The target was an OmpA family protein from Acinetobacter baumannii, and the binder was a 115-residue nanobody (VHH) directed at a largely helical patch on its surface. All structures and binding outcomes below were computed, and none was measured.

Target sequence: MPGSITFDTNKSNIKDQYKPEIAKVAEKLSEYPNATARIEGHTDNTGPRKLNERLSLARANSVKSALVNEYNVDASRLSTQGFAWDQPIADNKTKEGRAMNRRVFATITGSRTVVVQPGQEAAAPAAAQ

Starting nanobody: QVQLQESGGGLVQPGGSLRLSCAASGSIFSRYLMGWYRQPPGKQREWVATITKRGLTIYADSVKGRFAISRDNAKNTVYLQMNDLKPEDTAVYYCNAYDDDYDSWGQGTQVTVSS

The two are predicted to dock like this:
């Protein structure tokens, strides 16, 4: 998801502005029944390490819970992982960079459809990751 | 490429109702995730409601129970029924269509709620 879902400091609730992004993930999973999603949570580099380990996982689990509860996605198709501050995408020394690092994004695997016509050799389908 | 045109905006008293329409042309409407956004005076554009390709609806907390999004794929149209309107609902309302990471936007229709 290029538009990562971001969070306020110490928060794991999904802001209304990002609920359409959840809908987009749910639609992709509905269109491709074998697809799975890996949901990754992150924090900025402020506060205690153990808090940020829990917070990053809580952020990922908030997105998973929305997919399961509001869109009836099978929980077995969703994995969550928290990364605390270990994978920043912006400068933690700035307020703006820390806001970008407080994020979740999802990677969907197995969503590509390959159309094979009779008598034609198909290109290899995109591998599920 | 889908082209979107909103209509149905206007001036309404608090507690009143309006129905917005968004007509789509130029592409296959049924494959789009459709939504309504609004931009209040002096504020950033904010999400209001989304309807999925299969008709599942979701709403911003501030409009739940008052607004209803619907779609008519045969008419290539998405609607926003707005009930119990409040001054805080005053905004330019924009229709949005999403497919494969591409967003298309309408020009907007003004809704003003005042006595």
């Amino acid at each position: 998801m290029p538009g990562s879902i971001t969070f306020d400091t110490n928060k794991s609730n999904i802001k209304d502005q990002y609920k359409p992004e959840i809908a987009k993930v749910a639609e992709k999973l509905s269109e491709y029944p074998n697809a799975t999603a890996r949901i990754e949570g992150h924090t900025d580099n402020t506060g205690p390490r153990k808090l940020n380990e829990r917070l990053s996982l809580a952020r990922a689990n908030s997105v998973k819970s929305a997919l399961v509860n509001e869109y009836n996605v099978d929980a077995s198709r969703l994995s969550t992982q928290g990364f605390a501050w270990d994978q920043p995408i912006a400068d933690n020394k700035t307020k703006e960079g820390r806001a970008m690092n407080r994020r979740v994004f999802a990677t969907i695997t197995g969503s590509r459809t390959v159309v094979v016509q009779p008598g034609q050799e198909a290109a290899a389908p995109a591998a599920a990751q | 490429q889908v082209q979107l045109q909103e209509s149905g905006g206007g001036l309404v008293q608090p507690g009143g109702s309006l129905r917005l329409s968004c007509a789509a042309s130029g592409s296959i409407f049924s494959r789009y995730l459709m939504g309504w956004y609004r931009q209040p005076p002096g504020k950033q554009r904010e999400w209001v409601a989304t309807i999925t390709k299969r008709g599942l609806t979701i709403y911003a907390d501030s409009v739940k129970g008052r607004f209803a999004i619907s779609r008519d794929n045969a008419k290539n149209t998405v609607y926003l029924q707005m009930n119990d309107l409040k001054p805080e609902d005053t905004a330019v309302y924009y229709c949005n269509a999403y497919d494969d990471d591409y967003d298309s936007w309408g020009q907007g229709t003004q809704v003003t709620v005042s006595s």

Numbering runs sequentially along each chain. In the starting model, binder W47 lay against target D16, K19 and P20, and binder L33 against A23, K24 and E27. CDR2 reached target E27, S30, E31 and Y71, while CDR3 met K24 and K28. Each candidate carried mutations to the current lead, initially the starting nanobody, and replaced it only if predicted to be better.

Candidate 1 changed R to F at position 31 (CDR1) and D to N at position 103 (CDR3). R31 had no stable contact, and D103 grazed target K24. With these mutations, predicted affinity fell sharply. No reliable binding geometry emerged, and such sparse original contacts did not explain the loss.

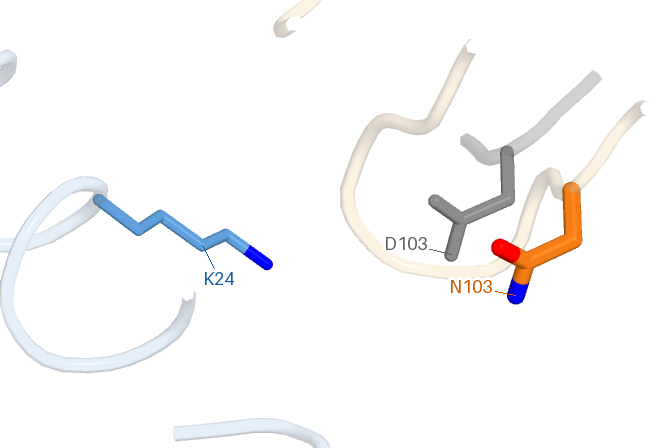
D to N at position 103 near target K24, with the old side chain gray, the new one orange and target residues blue. Only one of the repeated predictions is pictured each time, with dashes for its possible hydrogen bonds; only those that persist from model to model count as bonds in the text.

Candidate 2 changed L to N at position 56 (CDR2) and Y to D at position 98 (CDR3), which had rested on target Y71 and K24, respectively. The pair weakened predicted affinity and gave no dependable pose. Small polar groups may have been poor substitutes for two broad packing surfaces.

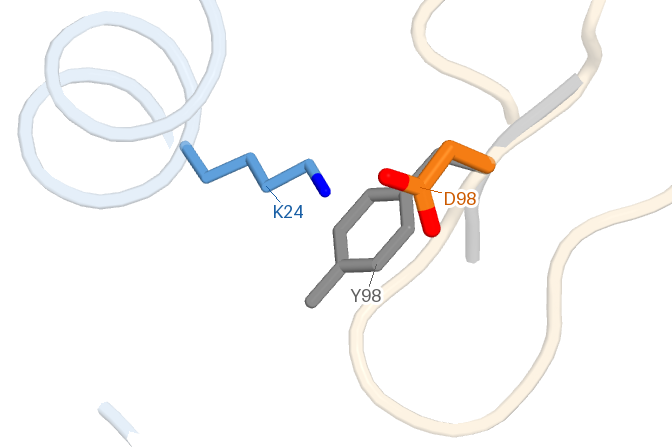
Y to D at position 98 near target K24, with the variant laid onto the earlier pose.

Candidate 3 altered the same contacts with target Y71 and K24, through L to M at position 56 and Y to I at position 98. One would expect this variant to bind much more weakly than the current lead. Its placement was uncertain, suggesting that hydrophobicity alone was insufficient at one or both positions.

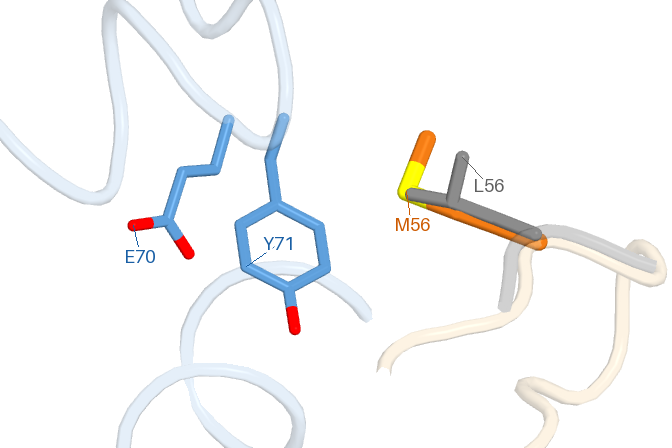
L to M at position 56 near target E70 and Y71.

Candidate 4 changed three CDR3 residues: Y to R at position 98, D to R at position 100 and D to L at position 103. Y98 and D103 had touched target K24, and D100 had formed a salt bridge with K28. With these in place, the binder was predicted to underperform the current lead badly. No convincing complex formed, possibly because so much positive charge now faced the target lysines.

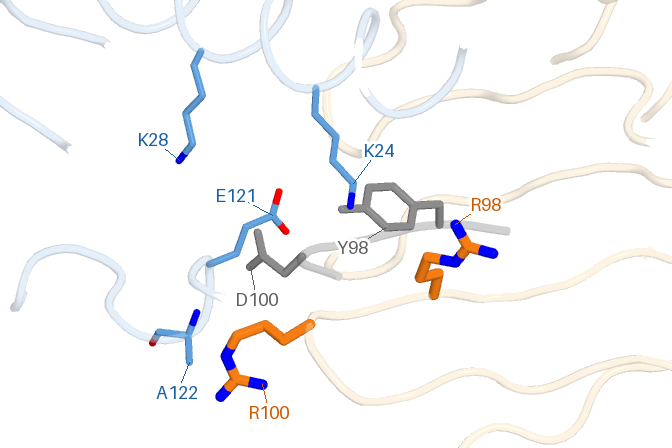
Y to R at position 98 and D to R at position 100, with target K24, K28, E121 and A122.

Candidate 5 combined K to Y at position 53 (CDR2) with Y to D at position 98. K53 had packed on target E27, hydrogen-bonded to it through the backbone and paired with E31, while Y98 lay on K24. In their presence, modelled binding appeared diminished, and the pose was unresolved. Tyrosine could not replace the lysine's salt bridge, although either mutation might have been responsible.

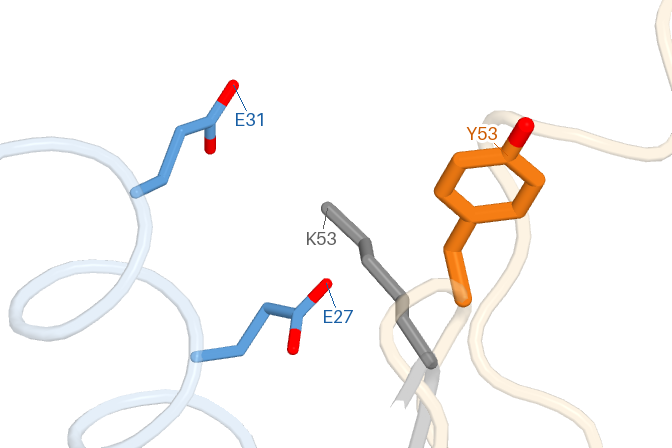
K to Y at position 53 near target E27 and E31.

Candidate 6 changed L to F at position 56 and I to L at position 58, both CDR2 residues that lay against target Y71. Its predicted binding fell short of the current lead's. It could not be placed with confidence, so any fault of shape around Y71 remained conjectural.

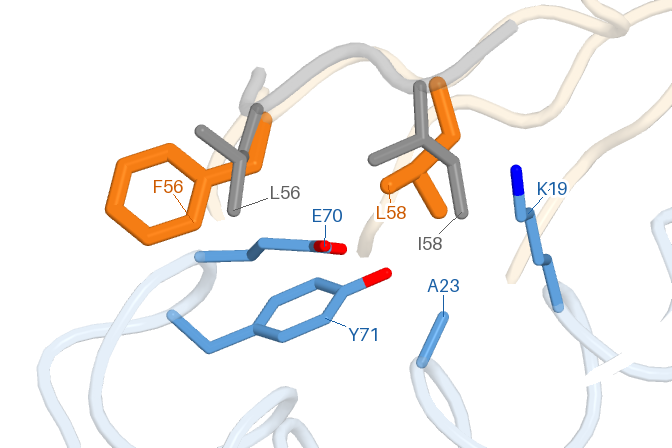
L to F at position 56 and I to L at position 58, with target K19, A23, E70 and Y71.

Candidate 7 changed M to L at position 34 (CDR1), which lacked a stable contact, and L to Y at position 56, which rested on target Y71. With these mutations, predicted affinity rose, and the candidate became the current lead. L34 stayed off the interface and Y56 packed on Y71. The pose shifted, giving binder T52 a hydrogen bond to target E27 and bringing binder I58 against K19. A ring with a polar tip may have suited this edge of the site, but its effect was not isolated.

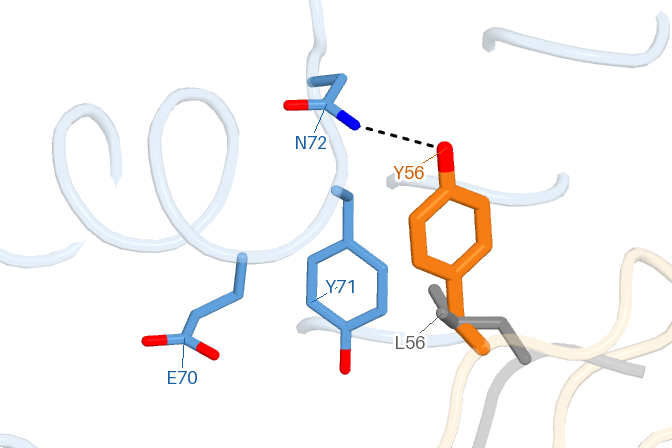
L to Y at position 56 near target E70, Y71 and N72.

Candidate 8 changed T to H at position 52, R to N at position 54 and I to L at position 58, all in CDR2. T52 had hydrogen-bonded to target E27, R54 had engaged E27 by a salt bridge and S30 by a hydrogen bond, and I58 had touched K19 and Y71. The set greatly weakened predicted affinity. No reliable pose remained, plausibly because both side-chain partners of E27 were replaced together.

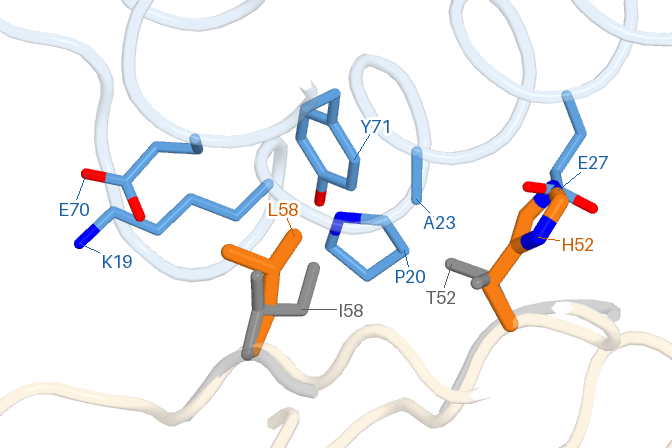
T to H at position 52 and I to L at position 58, laid onto the earlier pose, with target K19, A23, E27 and Y71.

Candidate 9 changed T to L at position 57 (CDR2) and D to R at position 100, neither of which held a stable contact in the current lead. One would expect this variant to bind more tightly, and both mutations were carried forward. Neither new residue touched the target consistently. Instead, binder R54 and Y56 gained hydrogen bonds to the backbone of target Y71, and R54 lost its salt bridge with E27. The benefit was presumably indirect.

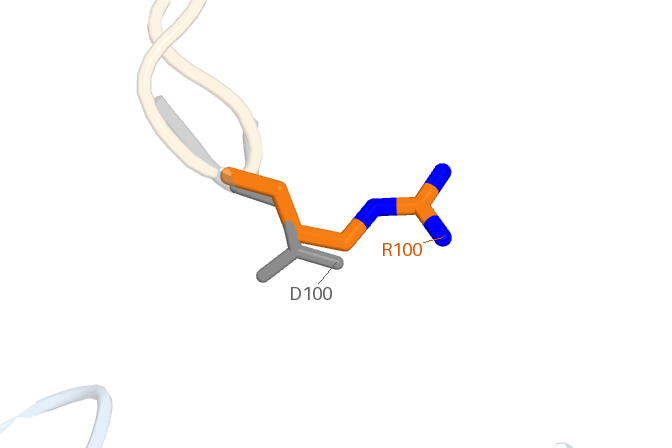
D to R at position 100, with the old binder laid onto the new pose and no target residue close enough to draw.

Candidate 10 changed K to Y at position 53, which engaged target E27 and E31, and D to Y at position 103, which brushed K24. With these in place, the binder was predicted to fall far behind the current lead. Its pose was uncertain, and removing a positive charge beside two glutamates may again have contributed.

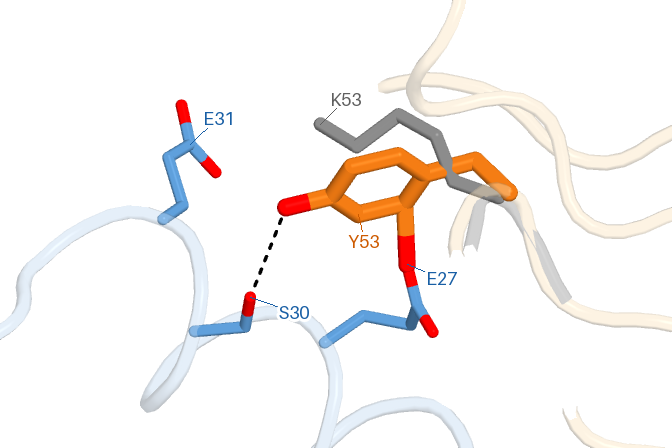
K to Y at position 53 near target E27, S30 and E31.

Candidate 11 changed I to L at position 58 and Y to G at position 98, previously against target Y71 and K24. In their presence, modelled binding appeared enhanced, making this the current lead. L58 only skimmed K19, A23 and Y71, and G98 skimmed K24. Binder L33 and R54 packed on target E27, and R54 recovered its salt bridge there, while the hydrogen bonds from R54 to Y71 and from binder Y56 to N72 were lost. Reduced bulk may have let the binder settle differently against the helix.

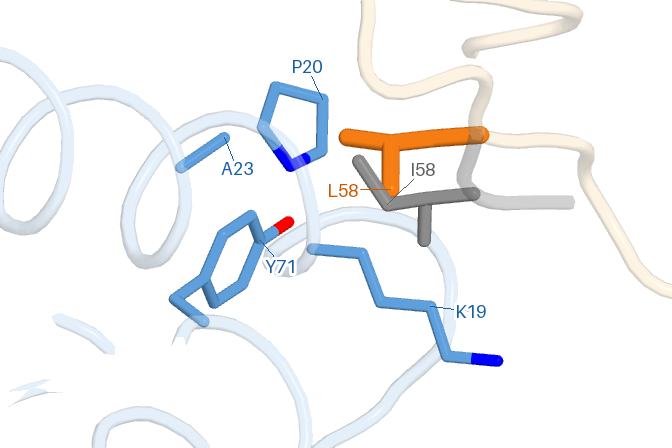
I to L at position 58 near target K19, P20, A23 and Y71.

Candidate 12 changed D to S at position 99 and D to E at position 101, both in CDR3. D99 had lightly touched target K24 and K28, and D101 only K28. Predicted binding roughly paralleled that of the current lead, which was retained. S99 still grazed K24, and the longer E101 formed a salt bridge with K28. That gain may have been offset by losing the charge at position 99.

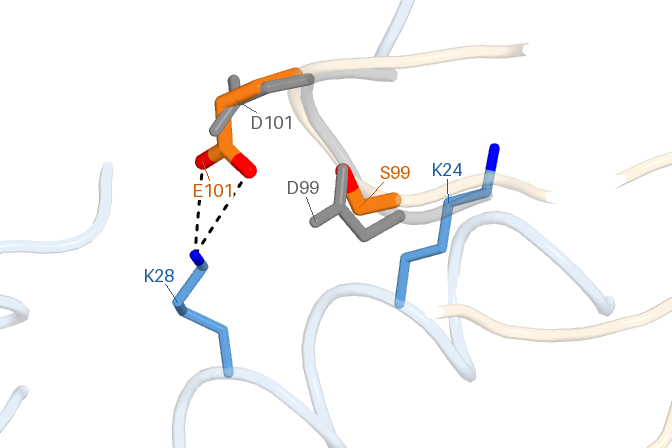
D to S at position 99 and D to E at position 101, with target K24 and K28.

Candidate 13 changed L to E at position 58 and R to Y at position 100. L58 had skimmed target K19, A23 and Y71, while R100, as now modelled, packed on K24, V25 and I108 and hydrogen-bonded to the A106 backbone. With these mutations, predicted affinity dropped steeply. E58 packed on and hydrogen-bonded to Y71 but sat near target E70, probably incurring repulsion. Y100 kept only the A106 bond, and binder K53 stopped packing on E27.

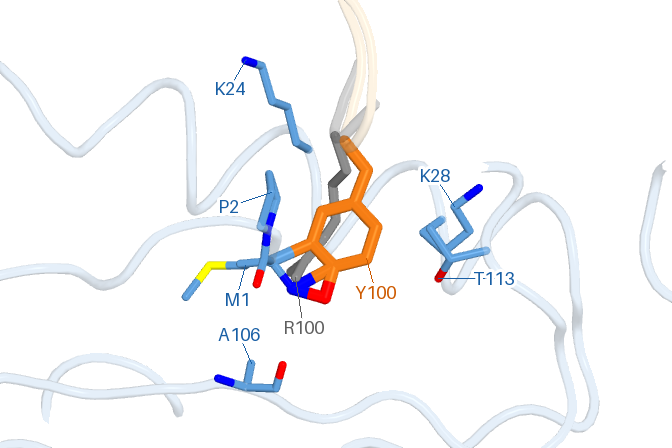
R to Y at position 100, with the old binder laid onto the new pose, near target K24, K28 and A106.

Candidate 14 changed D to N at position 99 and D to Y at position 101, both in marginal contact with the target lysines. The pair substantially weakened predicted affinity. N99 made a backbone hydrogen bond with target K24, Y101 lay on E121, and binder D61 no longer packed on D16. Unlike candidate 12, this variant kept neither acid, which may have cost attraction to K24 and K28.

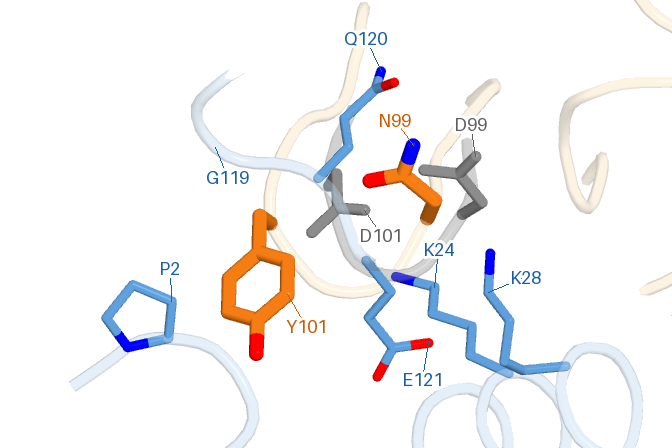
D to N at position 99 and D to Y at position 101, with target K24, K28 and E121.

Candidate 15 changed K to A at position 53, the partner of target E27 and E31, and L to Y at position 58, which skimmed K19, A23 and Y71. One would expect far weaker binding than for the current lead. No dependable pose was found, perhaps reflecting the lost charge, crowding by the tyrosine, or both.

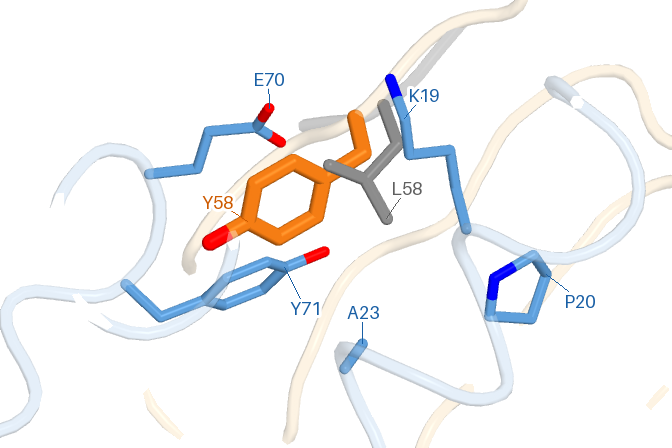
L to Y at position 58 near target K19, A23, E70 and Y71.

Candidate 16 changed L to N at position 33 (CDR1) and R to I at position 54. L33 had covered target A23, K24 and E27, and R54 had paired with E27 and hydrogen-bonded to S30. With these in place, the binder was predicted to do much worse, and its placement was uncertain. The mutations likely mismatched both surfaces, putting an amide on a nonpolar contact and a hydrocarbon beside a carboxylate.

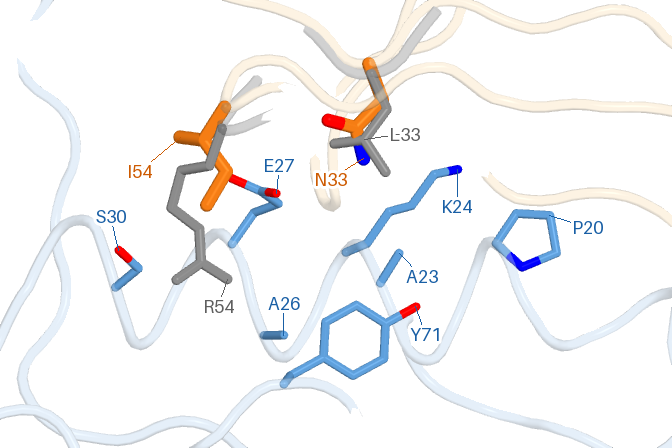
L to N at position 33 and R to I at position 54, with target A23, K24, E27 and S30.

Candidate 17 changed R to F at position 31, T to I at position 50 (CDR2) and G to F at position 98. R31 had no stable contact, T50 grazed target P20, and G98 grazed K24. In their presence, modelled binding appeared enhanced, and all were kept. I50 packed on P20 and F98 on K24, while F31 stayed off the interface. Binder Y32 came against target E27 and K28 and hydrogen-bonded to E31. Binder L33 and K53 stopped packing on E27, and K53 lost its salt bridge with E31. Fuller nonpolar packing plausibly helped, although no single mutation could be credited.

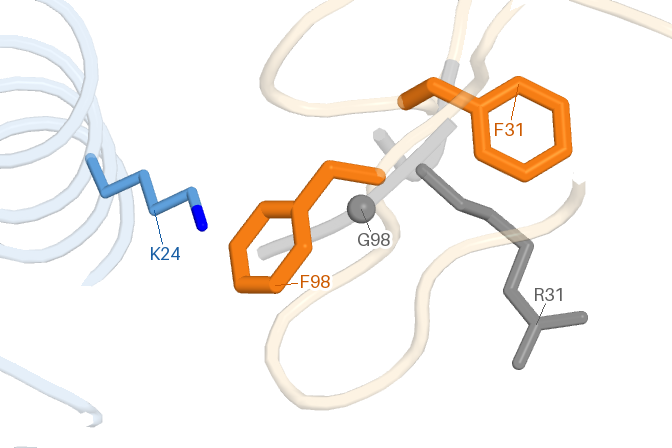
R to F at position 31 and G to F at position 98, with target K24.

Candidate 17 was the best design overall, with a confidently modelled interface and predicted binding far better than at the start. It carried F31, L34, I50, Y56, L57, L58, F98 and R100, the last now forming a salt bridge with target E31.

Final nanobody: QVQLQESGGGLVQPGGSLRLSCAASGSIFSFYLLGWYRQPPGKQREWVAIITKRGYLLYADSVKGRFAISRDNAKNTVYLQMNDLKPEDTAVYYCNAFDRDYDSWGQGTQVTVSS

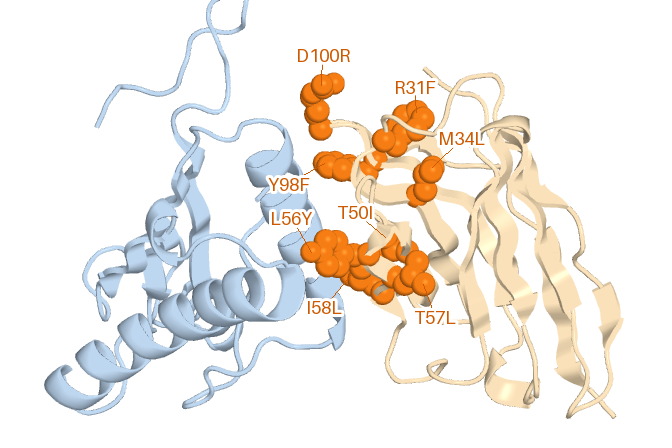
The final complex, with the target pale blue, the binder pale orange and side chains that differ from the start as orange spheres.

The predictions favored nonpolar cover of target P20, A23 and the hydrocarbon stem of K24, supplied by binder L33, W47, I50 and F98, though glycine was also accommodated at position 98. Around target E27 and E31, they favored hydrogen-bond donors and positive charge, from binder Y32, T52, R54 and R100. Binder Y56 suited target Y71 and N72, with an aliphatic neighbor at position 58.

The predictions disfavored candidates with a charged residue at position 98, an acid or a ring at position 58, or neither acid at positions 99 and 101. Every candidate that replaced binder L33, T52, K53 or R54 also fared worse, although K53 lost its salt bridge in the final model. Because mutations always came in groups, these preferences remained inferences: F31, L58 and R100 each appeared in both improved and weakened candidates.